Sequence changes in a nanobody designed against immunity protein 53

The target was immunity protein 53 of a polymorphic toxin system from the Chryseobacterium group, or possibly one domain of it. The site lay mainly on its strands and loops.

Target sequence: MKLDIDIQNVIEFIIYSLPEDSILKCNLENISPGKWHSKAYYQFVDSTHANTPGSKWIFKENIILEHPKLGTLVLDILEKDQLGGIEFYELL

Starting nanobody: DVQLVESGGGLVQPGGSLRLSCAASGRTFSDYTMGWFRQAPGKEREFIGAISPGLGRTYYALSEYGRFTISRDNSKNTLYLQMNSLRPEDTAVYYCAATLLRYATLEQLYAYWGQGTLVTVSS

Computed backbone of the complex, before any changes:
């Protein structure tokens, strides 16, 4: 099986799946491109100094979505409702 | 697969300290995110914190007050939970768990679990 994952399409799915008043939804509309960290993890925010004072990566919670083709998406949500990364559960 | 066994639980007085260990059997321990959960009597299991693969970045539940420290020793395939300034409300069965996800705070995201070790904090 070969998967050609279009991250922009995944972001659009996430936006569609979130409530209309979601702050995360707002933040996603202008999100900068990230990069693949592994075959199953796409990262938007540097986590080198995760969870330390002054870090951009202060982990808050996971949000789980079910994508019709890609299966379970695990969103790494940071403080201020920023998307840190997308974990592709089915590709682990 | 990985098999996990917790140890180090027991009876401790309030204000005391205890270190829990989680021994993992498996060749890829360093590839897993390792987490600690606990379940107090009559309550749902709750996330304490986790440590990511490799160099080991820790993250803790928002309710954590800095009394607990998670570490890992990849050469010994062992995860640790150092608990200080223990209180009676810390009484619970403590579980270690493993997942290939890098960041996971929900128990449904952890694929492998130990059987738990009881910690009782009482005078």
């Amino acid at each position: 099986m070969k998967l050609d994952i279009d991250i922009q399409n995944v972001i659009e799915f996430i936006i569609y799946s979130l409530p209309e008043d979601s702050i995360l939804k707002c933040n996603l509309e202008n999100i900068s491109p990230g990069k693949w960290h592994s075959k199953a993890y796409y990262q938007f925010v540097d986590s080198t100094h995760a969870n330390t004072p002054g870090s951009k990566w202060i982990f808050k919670e996971n949000i789980i979505l079910e994508h019709p083709k890609l299966g379970t998406l695990v969103l790494d949500i940071l403080e201020k409702d920023q998307l840190g990364g997308i974990e592709f559960y089915e590709l682990l | 697969d990985v098999q996990l066994v917790e140890s180090g639980g027991g009876l401790v007085q309030p204000g005391g300290s205890l270190r829990l260990s989680c021994a993992a059997s498996g060749r890829t321990f360093s590839d897993y995110t390792m987490g600690w959960f606990r379940q107090a009597p009559g309550k749902e299991r709750e996330f304490i914190g986790a440590i990511s693969p490799g160099l080991g970045r820790t993250y803790y539940a928002l309710s954590e007050y800095g009394r607990f420290t998670i570490s890992r020793d990849n050469s010994k395939n062992t995860l640790y939970l150092q608990m200080n300034s223990l209180r009676p409300e810390d009484t619970a069965v403590y579980y270690c768990a493993a997942t290939l996800l890098r960041y996971a705070t929900l128990e449904q995201l952890y694929a492998y679990w130990g059987q738990g070790t009881l910690v009782t904090v009482s005078s």

All structures and binding outcomes were computed, not measured. Residues were numbered sequentially along each chain, not by an antibody scheme. The starting nanobody met the target chiefly through CDR3, with support from CDR2. Each mutant was made from, and compared with, the best design so far, called the baseline. All changes were in the binder.

(1) Predicted binding after A104→H and T105→Y was much weaker. In CDR3, A104 had grazed target N62, while T105 had hydrogen-bonded to N62 and rested on target F59. The mutant could not be placed reliably. The rings may have been too bulky for this close approach, and the baseline was kept.

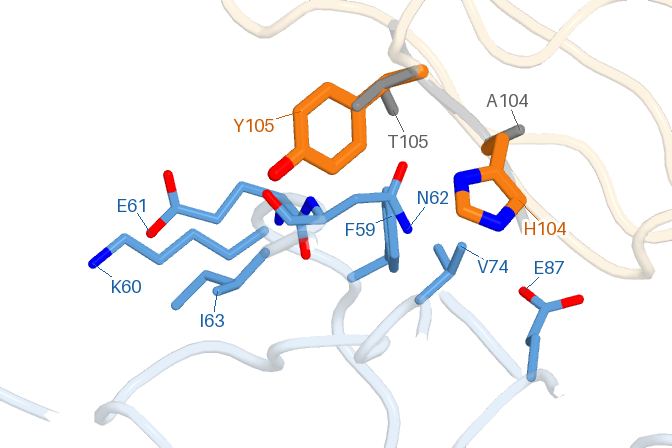
A104→H and T105→Y overlaid on the baseline pose, with old side chains gray, new ones orange and target residues, including F59 and N62, blue. Dashes in these pictures mark polar contacts in a single prediction; the text follows the consensus of the predictions, so the two can differ.

(2) Here Y103→K and L109→F sharply lowered predicted binding. Binder Y103 had lain against target Y41, W57, F59 and D76, and binder L109 against target N62, I64 and V74. No dependable pose emerged. Either a charge among aromatic rings or extra bulk at 109 could have been responsible, and neither change was retained.

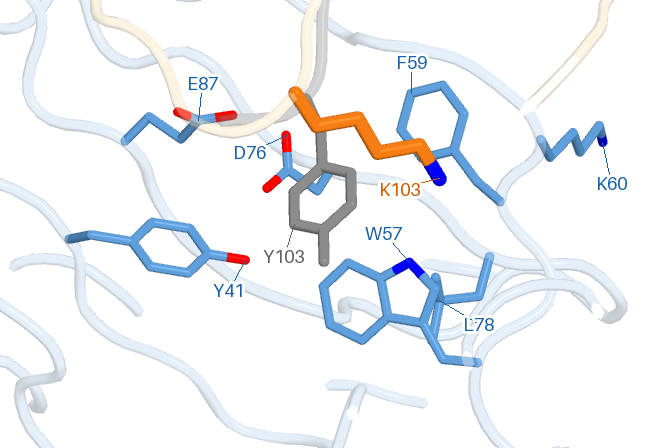
Y103→K overlaid on the baseline pose, near target Y41, W57, F59 and D76.

(3) Next to the baseline, the L101→F mutant was predicted to bind far worse and was discarded. The CDR3 leucine had nestled among target V74, E87, Y89 and L92, whereas the mutant had no clear placement. Since phenylalanine is also hydrophobic, the patch probably selected for size or shape.

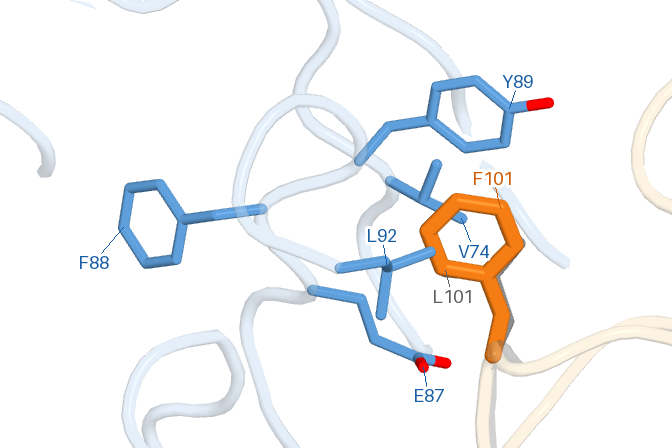
L101→F overlaid on the baseline pose, among target V74, E87, Y89 and L92.

(4) In silico, F29→D, Y103→N and A104→G greatly lowered affinity, so the baseline stood. Binder F29, in CDR1, had made no lasting contact, while the CDR3 changes removed the ring facing the target's aromatic residues and a methyl group near target N62. With no reliable pose, lost packing could not be distinguished from looser loops.

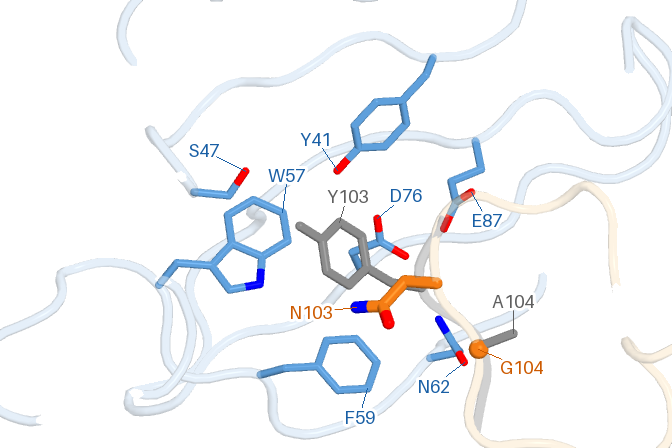
Y103→N and A104→G overlaid on the baseline pose, near target F59, N62 and D76.

(5) Relative to the baseline, Y59→F, L100→F and Y103→I made the modelled interaction much weaker and were dropped. Binder Y59, in CDR2, had leaned on target F59, and binder L100 on target L92. All the replacements were hydrophobic, yet the pose became uncertain, suggesting that hydrophobicity alone was insufficient.

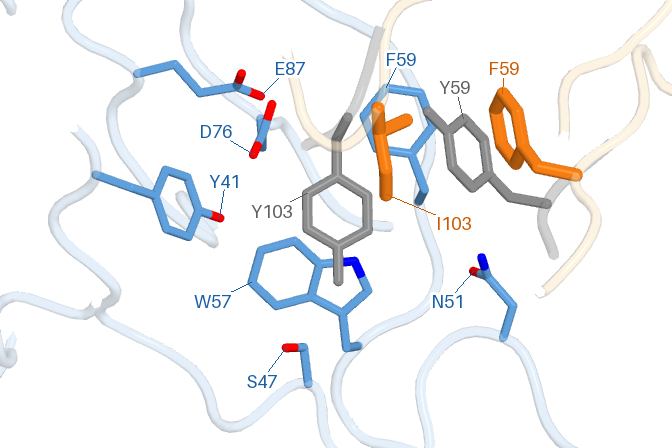
Y103→I and Y59→F with target Y41, N51, W57 and F59.

(6) When L100→W, L101→K and T105→Q were applied, binding was predicted to weaken greatly. The original CDR3 residues had covered the patch around target L92 and reached target F59 and N62. The mutant found no convincing pose and was set aside. Burying lysine in a largely nonpolar patch was one plausible cost, and added bulk another.

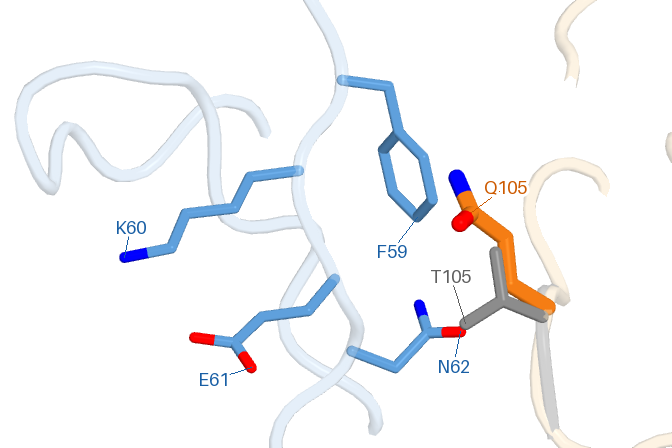
T105→Q overlaid on the baseline pose, beside target F59 and N62.

(7) Predicted binding after T58→P, Y103→N and A111→D was stronger. Binder N103 gave up packing with target Y41 and W57, but stayed against target F59 and formed a hydrogen bond to target D76, a natural acceptor for its amide. Binder D111 hydrogen-bonded to target Y89, where alanine had made no stable contact. In CDR2, position 58 lost its backbone bond to target N51, and R57 its bond to target T48. The new CDR3 bonds may have outweighed these losses, although no change was tested alone. Asparagine at 103, also present in mutant 4, was evidently acceptable in this company. This mutant became the baseline.

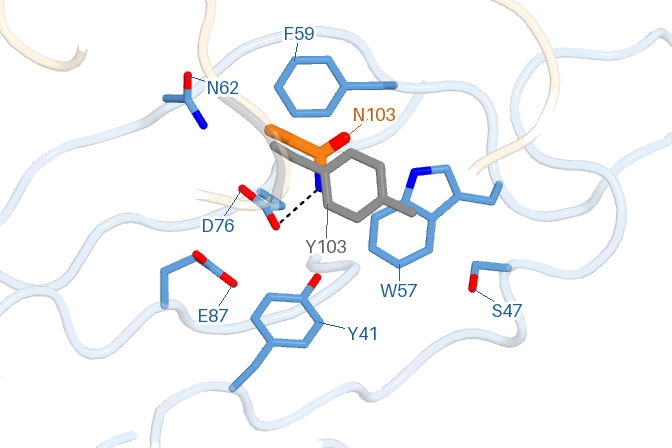
Y103→N with target Y41, W57, F59 and D76.

(8) Here P53→Y and L55→G, both in CDR2, lowered predicted binding and were not adopted. Binder position 53 had no persistent contact before or after, and glycine removed a light touch on target S47. Binder R102 also lost its backbone hydrogen bond to target E87, suggesting an indirect effect on CDR3.

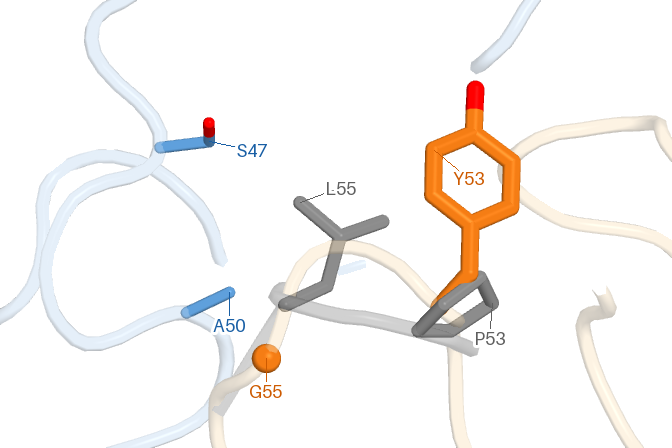
P53→Y and L55→G with target S47 and A50.

(9) Next to the baseline, the R102→K mutant was expected to bind far worse. The CDR3 arginine had lain against target Y41, its backbone bonded to target E87. Lysine preserved the charge but gave no trustworthy pose, so the flat guanidinium group or its longer reach probably mattered. Arginine was kept.

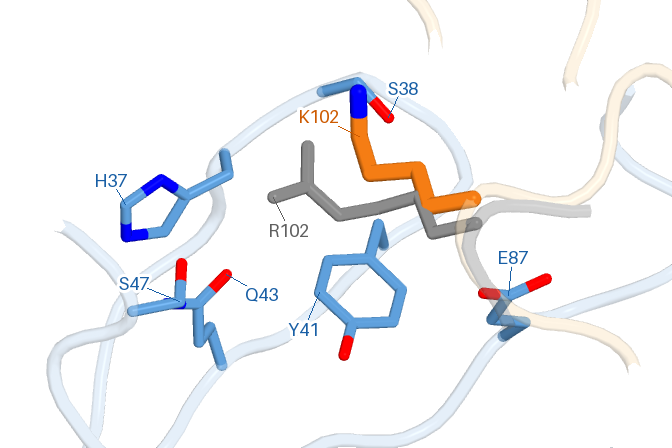
R102→K with target H37, Y41 and E87.

(10) In silico, A104→W lowered affinity steeply. The alanine had only brushed target F59 and N62, yet its replacement left the complex poorly defined. Light contact apparently did not mean room for a large ring, consistent with mutant 1. Alanine remained.

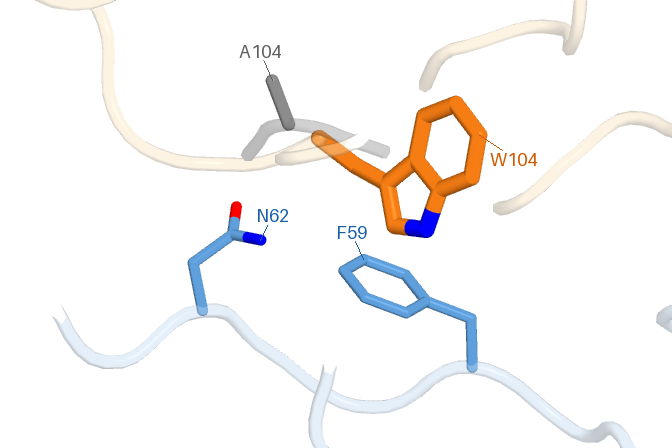
A104→W overlaid on the baseline pose, beside target F59 and N62.

(11) Relative to the baseline, P53→Y and T105→A made the predicted interaction much stronger. Binder Y53 had no regular partner on the target. A105 kept the threonine's packing against target F59 and its backbone bond to target N62, so neither required the hydroxyl group. Binder R102 gained a hydrogen bond to target H37. These small differences did not fully explain so large a gain. Both changes were carried forward.

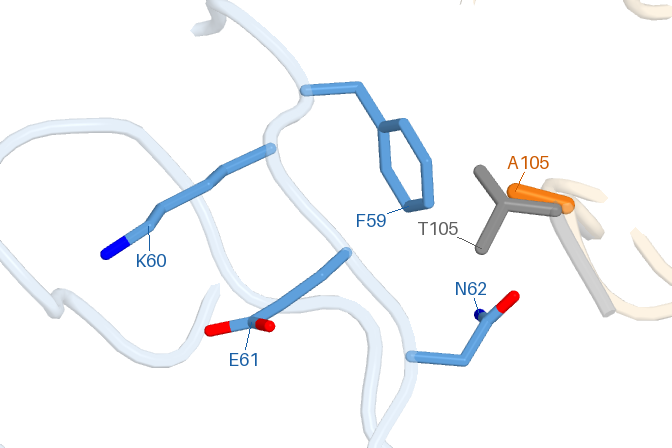
T105→A with target F59, K60, E61 and N62.

(12) When R57→Y, L101→W and R102→N were applied, computed binding weakened greatly. Binder R57 had engaged target N51, L101 had sat against target E87, Y89 and L92, and R102 had hydrogen-bonded to target H37 and S47. The mutant lacked a credible pose and was rejected. Crowding at 101 or lost reach at 102 would agree with mutants 3 and 9.

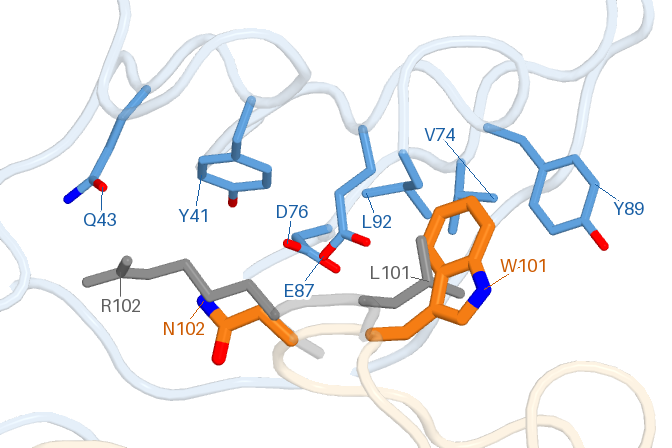
L101→W and R102→N with target Y41, E87, Y89 and L92.

(13) Predicted binding after L109→H was much weaker, and leucine was kept. This CDR3 residue had covered target N62, I64 and V74, while the mutant could not be positioned with confidence. A polar imidazole ring was probably a poor partner for the aliphatic I64 and V74.

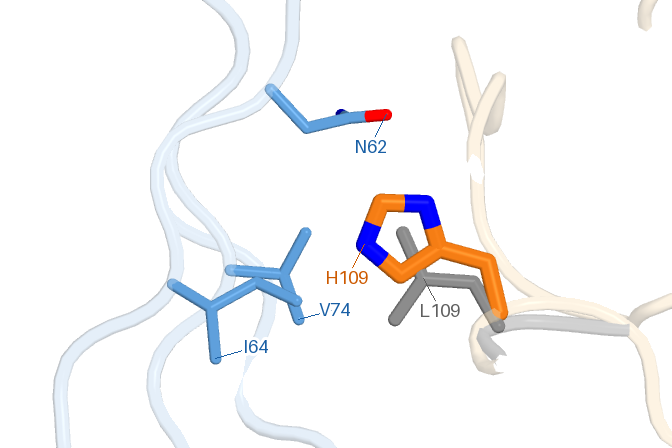
L109→H overlaid on the baseline pose, against target N62, I64 and V74.

(14) Here A105→N lowered predicted binding. Asparagine kept the alanine's contacts, reached target E61 and added a hydrogen bond to the backbone of target N62. Elsewhere, binder Y59 met target N51, and binder R102 exchanged its bond to target H37 for one to Q43. The added contacts may not have repaid the cost of stripping water from an amide. Alanine stayed.

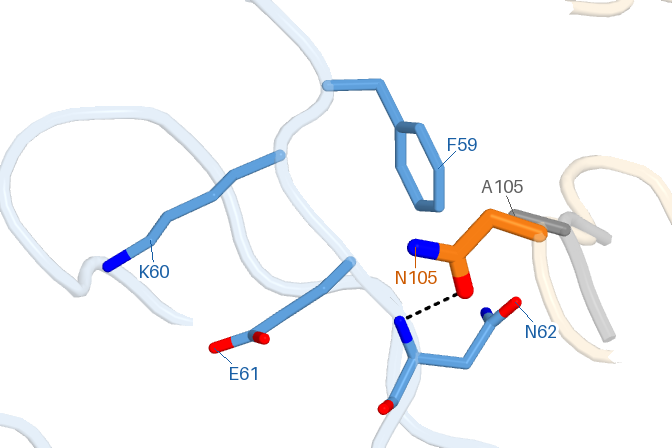
A105→N with target F59, E61 and N62.

(15) Next to the baseline, the mutant with Y59→K, L106→F and D111→N was predicted to bind far worse. Binder Y59 had contacted target F59, L106 had lain on target N62 and I64, and D111 had bonded to target Y89. Without a settled pose, the effects of a lost ring, added bulk and altered charge could not be separated. The baseline was unchanged.

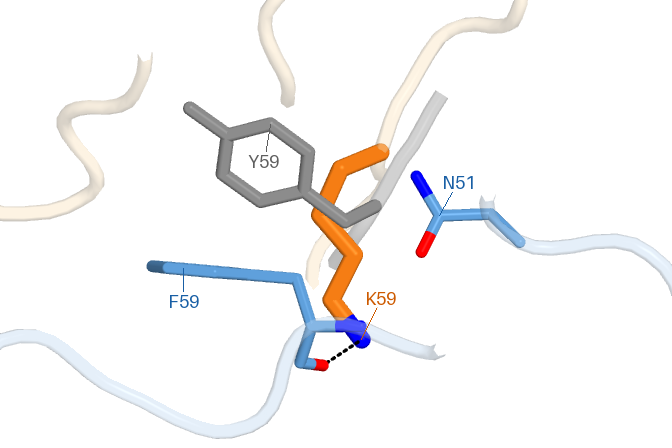
Y59→K with target N51 and F59.

(16) In silico, L101→F, now made in the current baseline, again lowered affinity greatly and was discarded. This time a pose was obtained, in which phenylalanine retained target E87, Y89 and L92 and also reached target V74. The contacts did not explain the loss, although a rigid ring might have strained the loop.

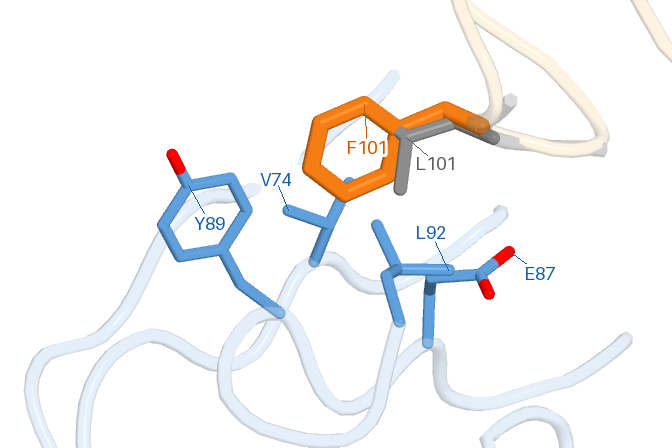
L101→F with target V74, E87, Y89 and L92.

(17) Relative to the baseline, D111→H left the predicted interaction about the same. Histidine maintained the hydrogen bond to target Y89 and also lay against that residue. Hydrogen bonding therefore seemed more relevant here than negative charge. Aspartate was retained.

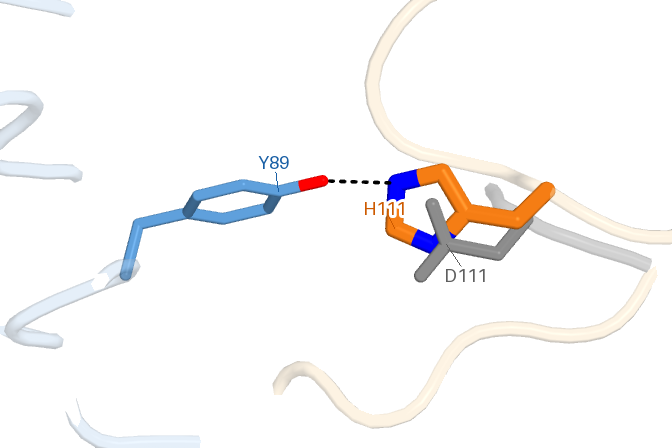
D111→H with target Y89.

(18) When L100→M and L101→Y were applied, binding was expected to weaken greatly. Methionine only skimmed target L92, where leucine had packed, while tyrosine contacted target V74, E87, Y89 and L92. Either change could have contributed, but every mutant with an aromatic residue at 101 had fared poorly. Both leucines were kept.

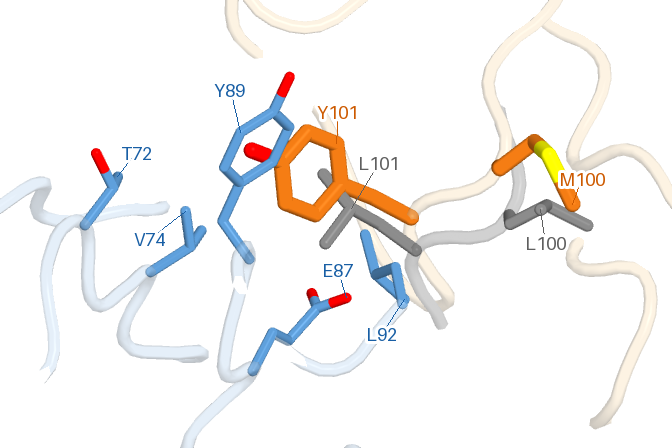
L100→M and L101→Y with target V74, E87, Y89 and L92.

(19) Predicted binding after L55→G was stronger, and the change was adopted. The CDR2 leucine had rested on target A50, whereas glycine made no consistent contact, and binder R102 lost its hold on target H37. These losses did not account for the gain. Glycine may have let CDR2 relax, though it had brought no net benefit in mutant 8, where it came with P53→Y and position 105 was still threonine.

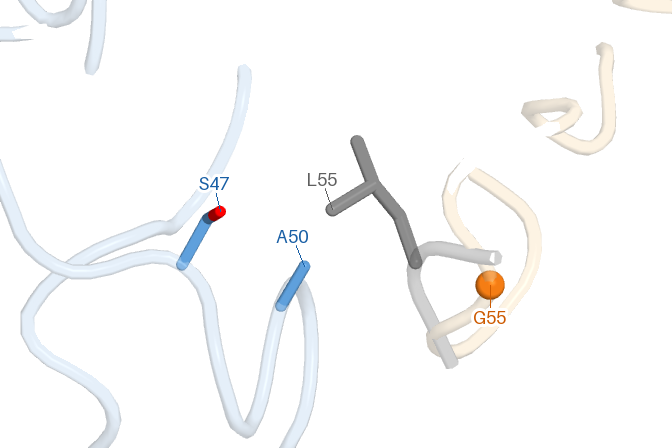
L55→G with target S47 and A50.

Mutant 19 was the best design overall and was predicted to bind far better than the start, with a confidently modelled interface. It carried P53→Y, L55→G, T58→P, Y103→N, T105→A and A111→D. It differed from the much less favored mutant 8 only at position 105, which isolated a benefit of alanine over threonine in that background.

Final nanobody: DVQLVESGGGLVQPGGSLRLSCAASGRTFSDYTMGWFRQAPGKEREFIGAISYGGGRPYYALSEYGRFTISRDNSKNTLYLQMNSLRPEDTAVYYCAATLLRNAALEQLYDYWGQGTLVTVSS

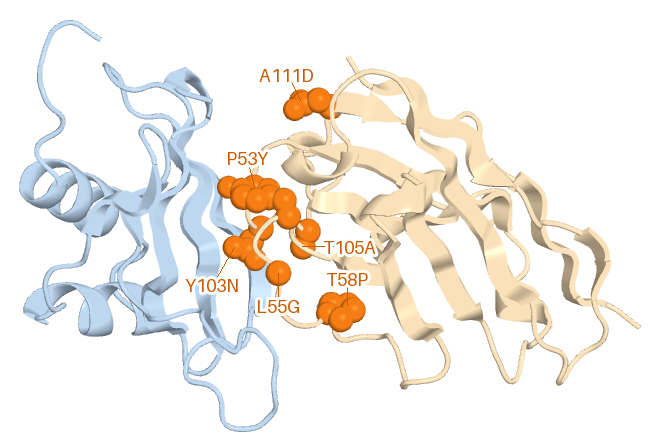
The final complex, with the target pale blue, the binder pale orange and side chains that differ from the start as orange spheres.

Overall, the predictions favored an interface carried by CDR3, with leucines on the target's nonpolar surface. Binder L101 lay against target V74, E87, Y89 and L92, and binder L109 against target N62, I64 and V74. Binder L100 supported them on target L92, as did L106 and Q108 on target I64. Arginine was preferred at 102, beside target Y41, and alanine at 104 and 105, where the loop ran close to target F59 and N62. Backbone hydrogen bonds tied this stretch to target N62 and E87. Asparagine at 103 and aspartate at 111, introduced together, supplied partners for target D76 and Y89, and histidine served about equally at 111. In CDR2, the favored design kept R57 against target N51 and Y59 against target F59, with glycine at 55.

The predictions disfavored aromatic residues at binder position 101, lysine at 102, large rings at 104, side chains larger than alanine at 105 and histidine at 109. At 101 and 105, additional contacts accompanied weaker predicted binding, so a close fit appeared to serve this target better than added bulk.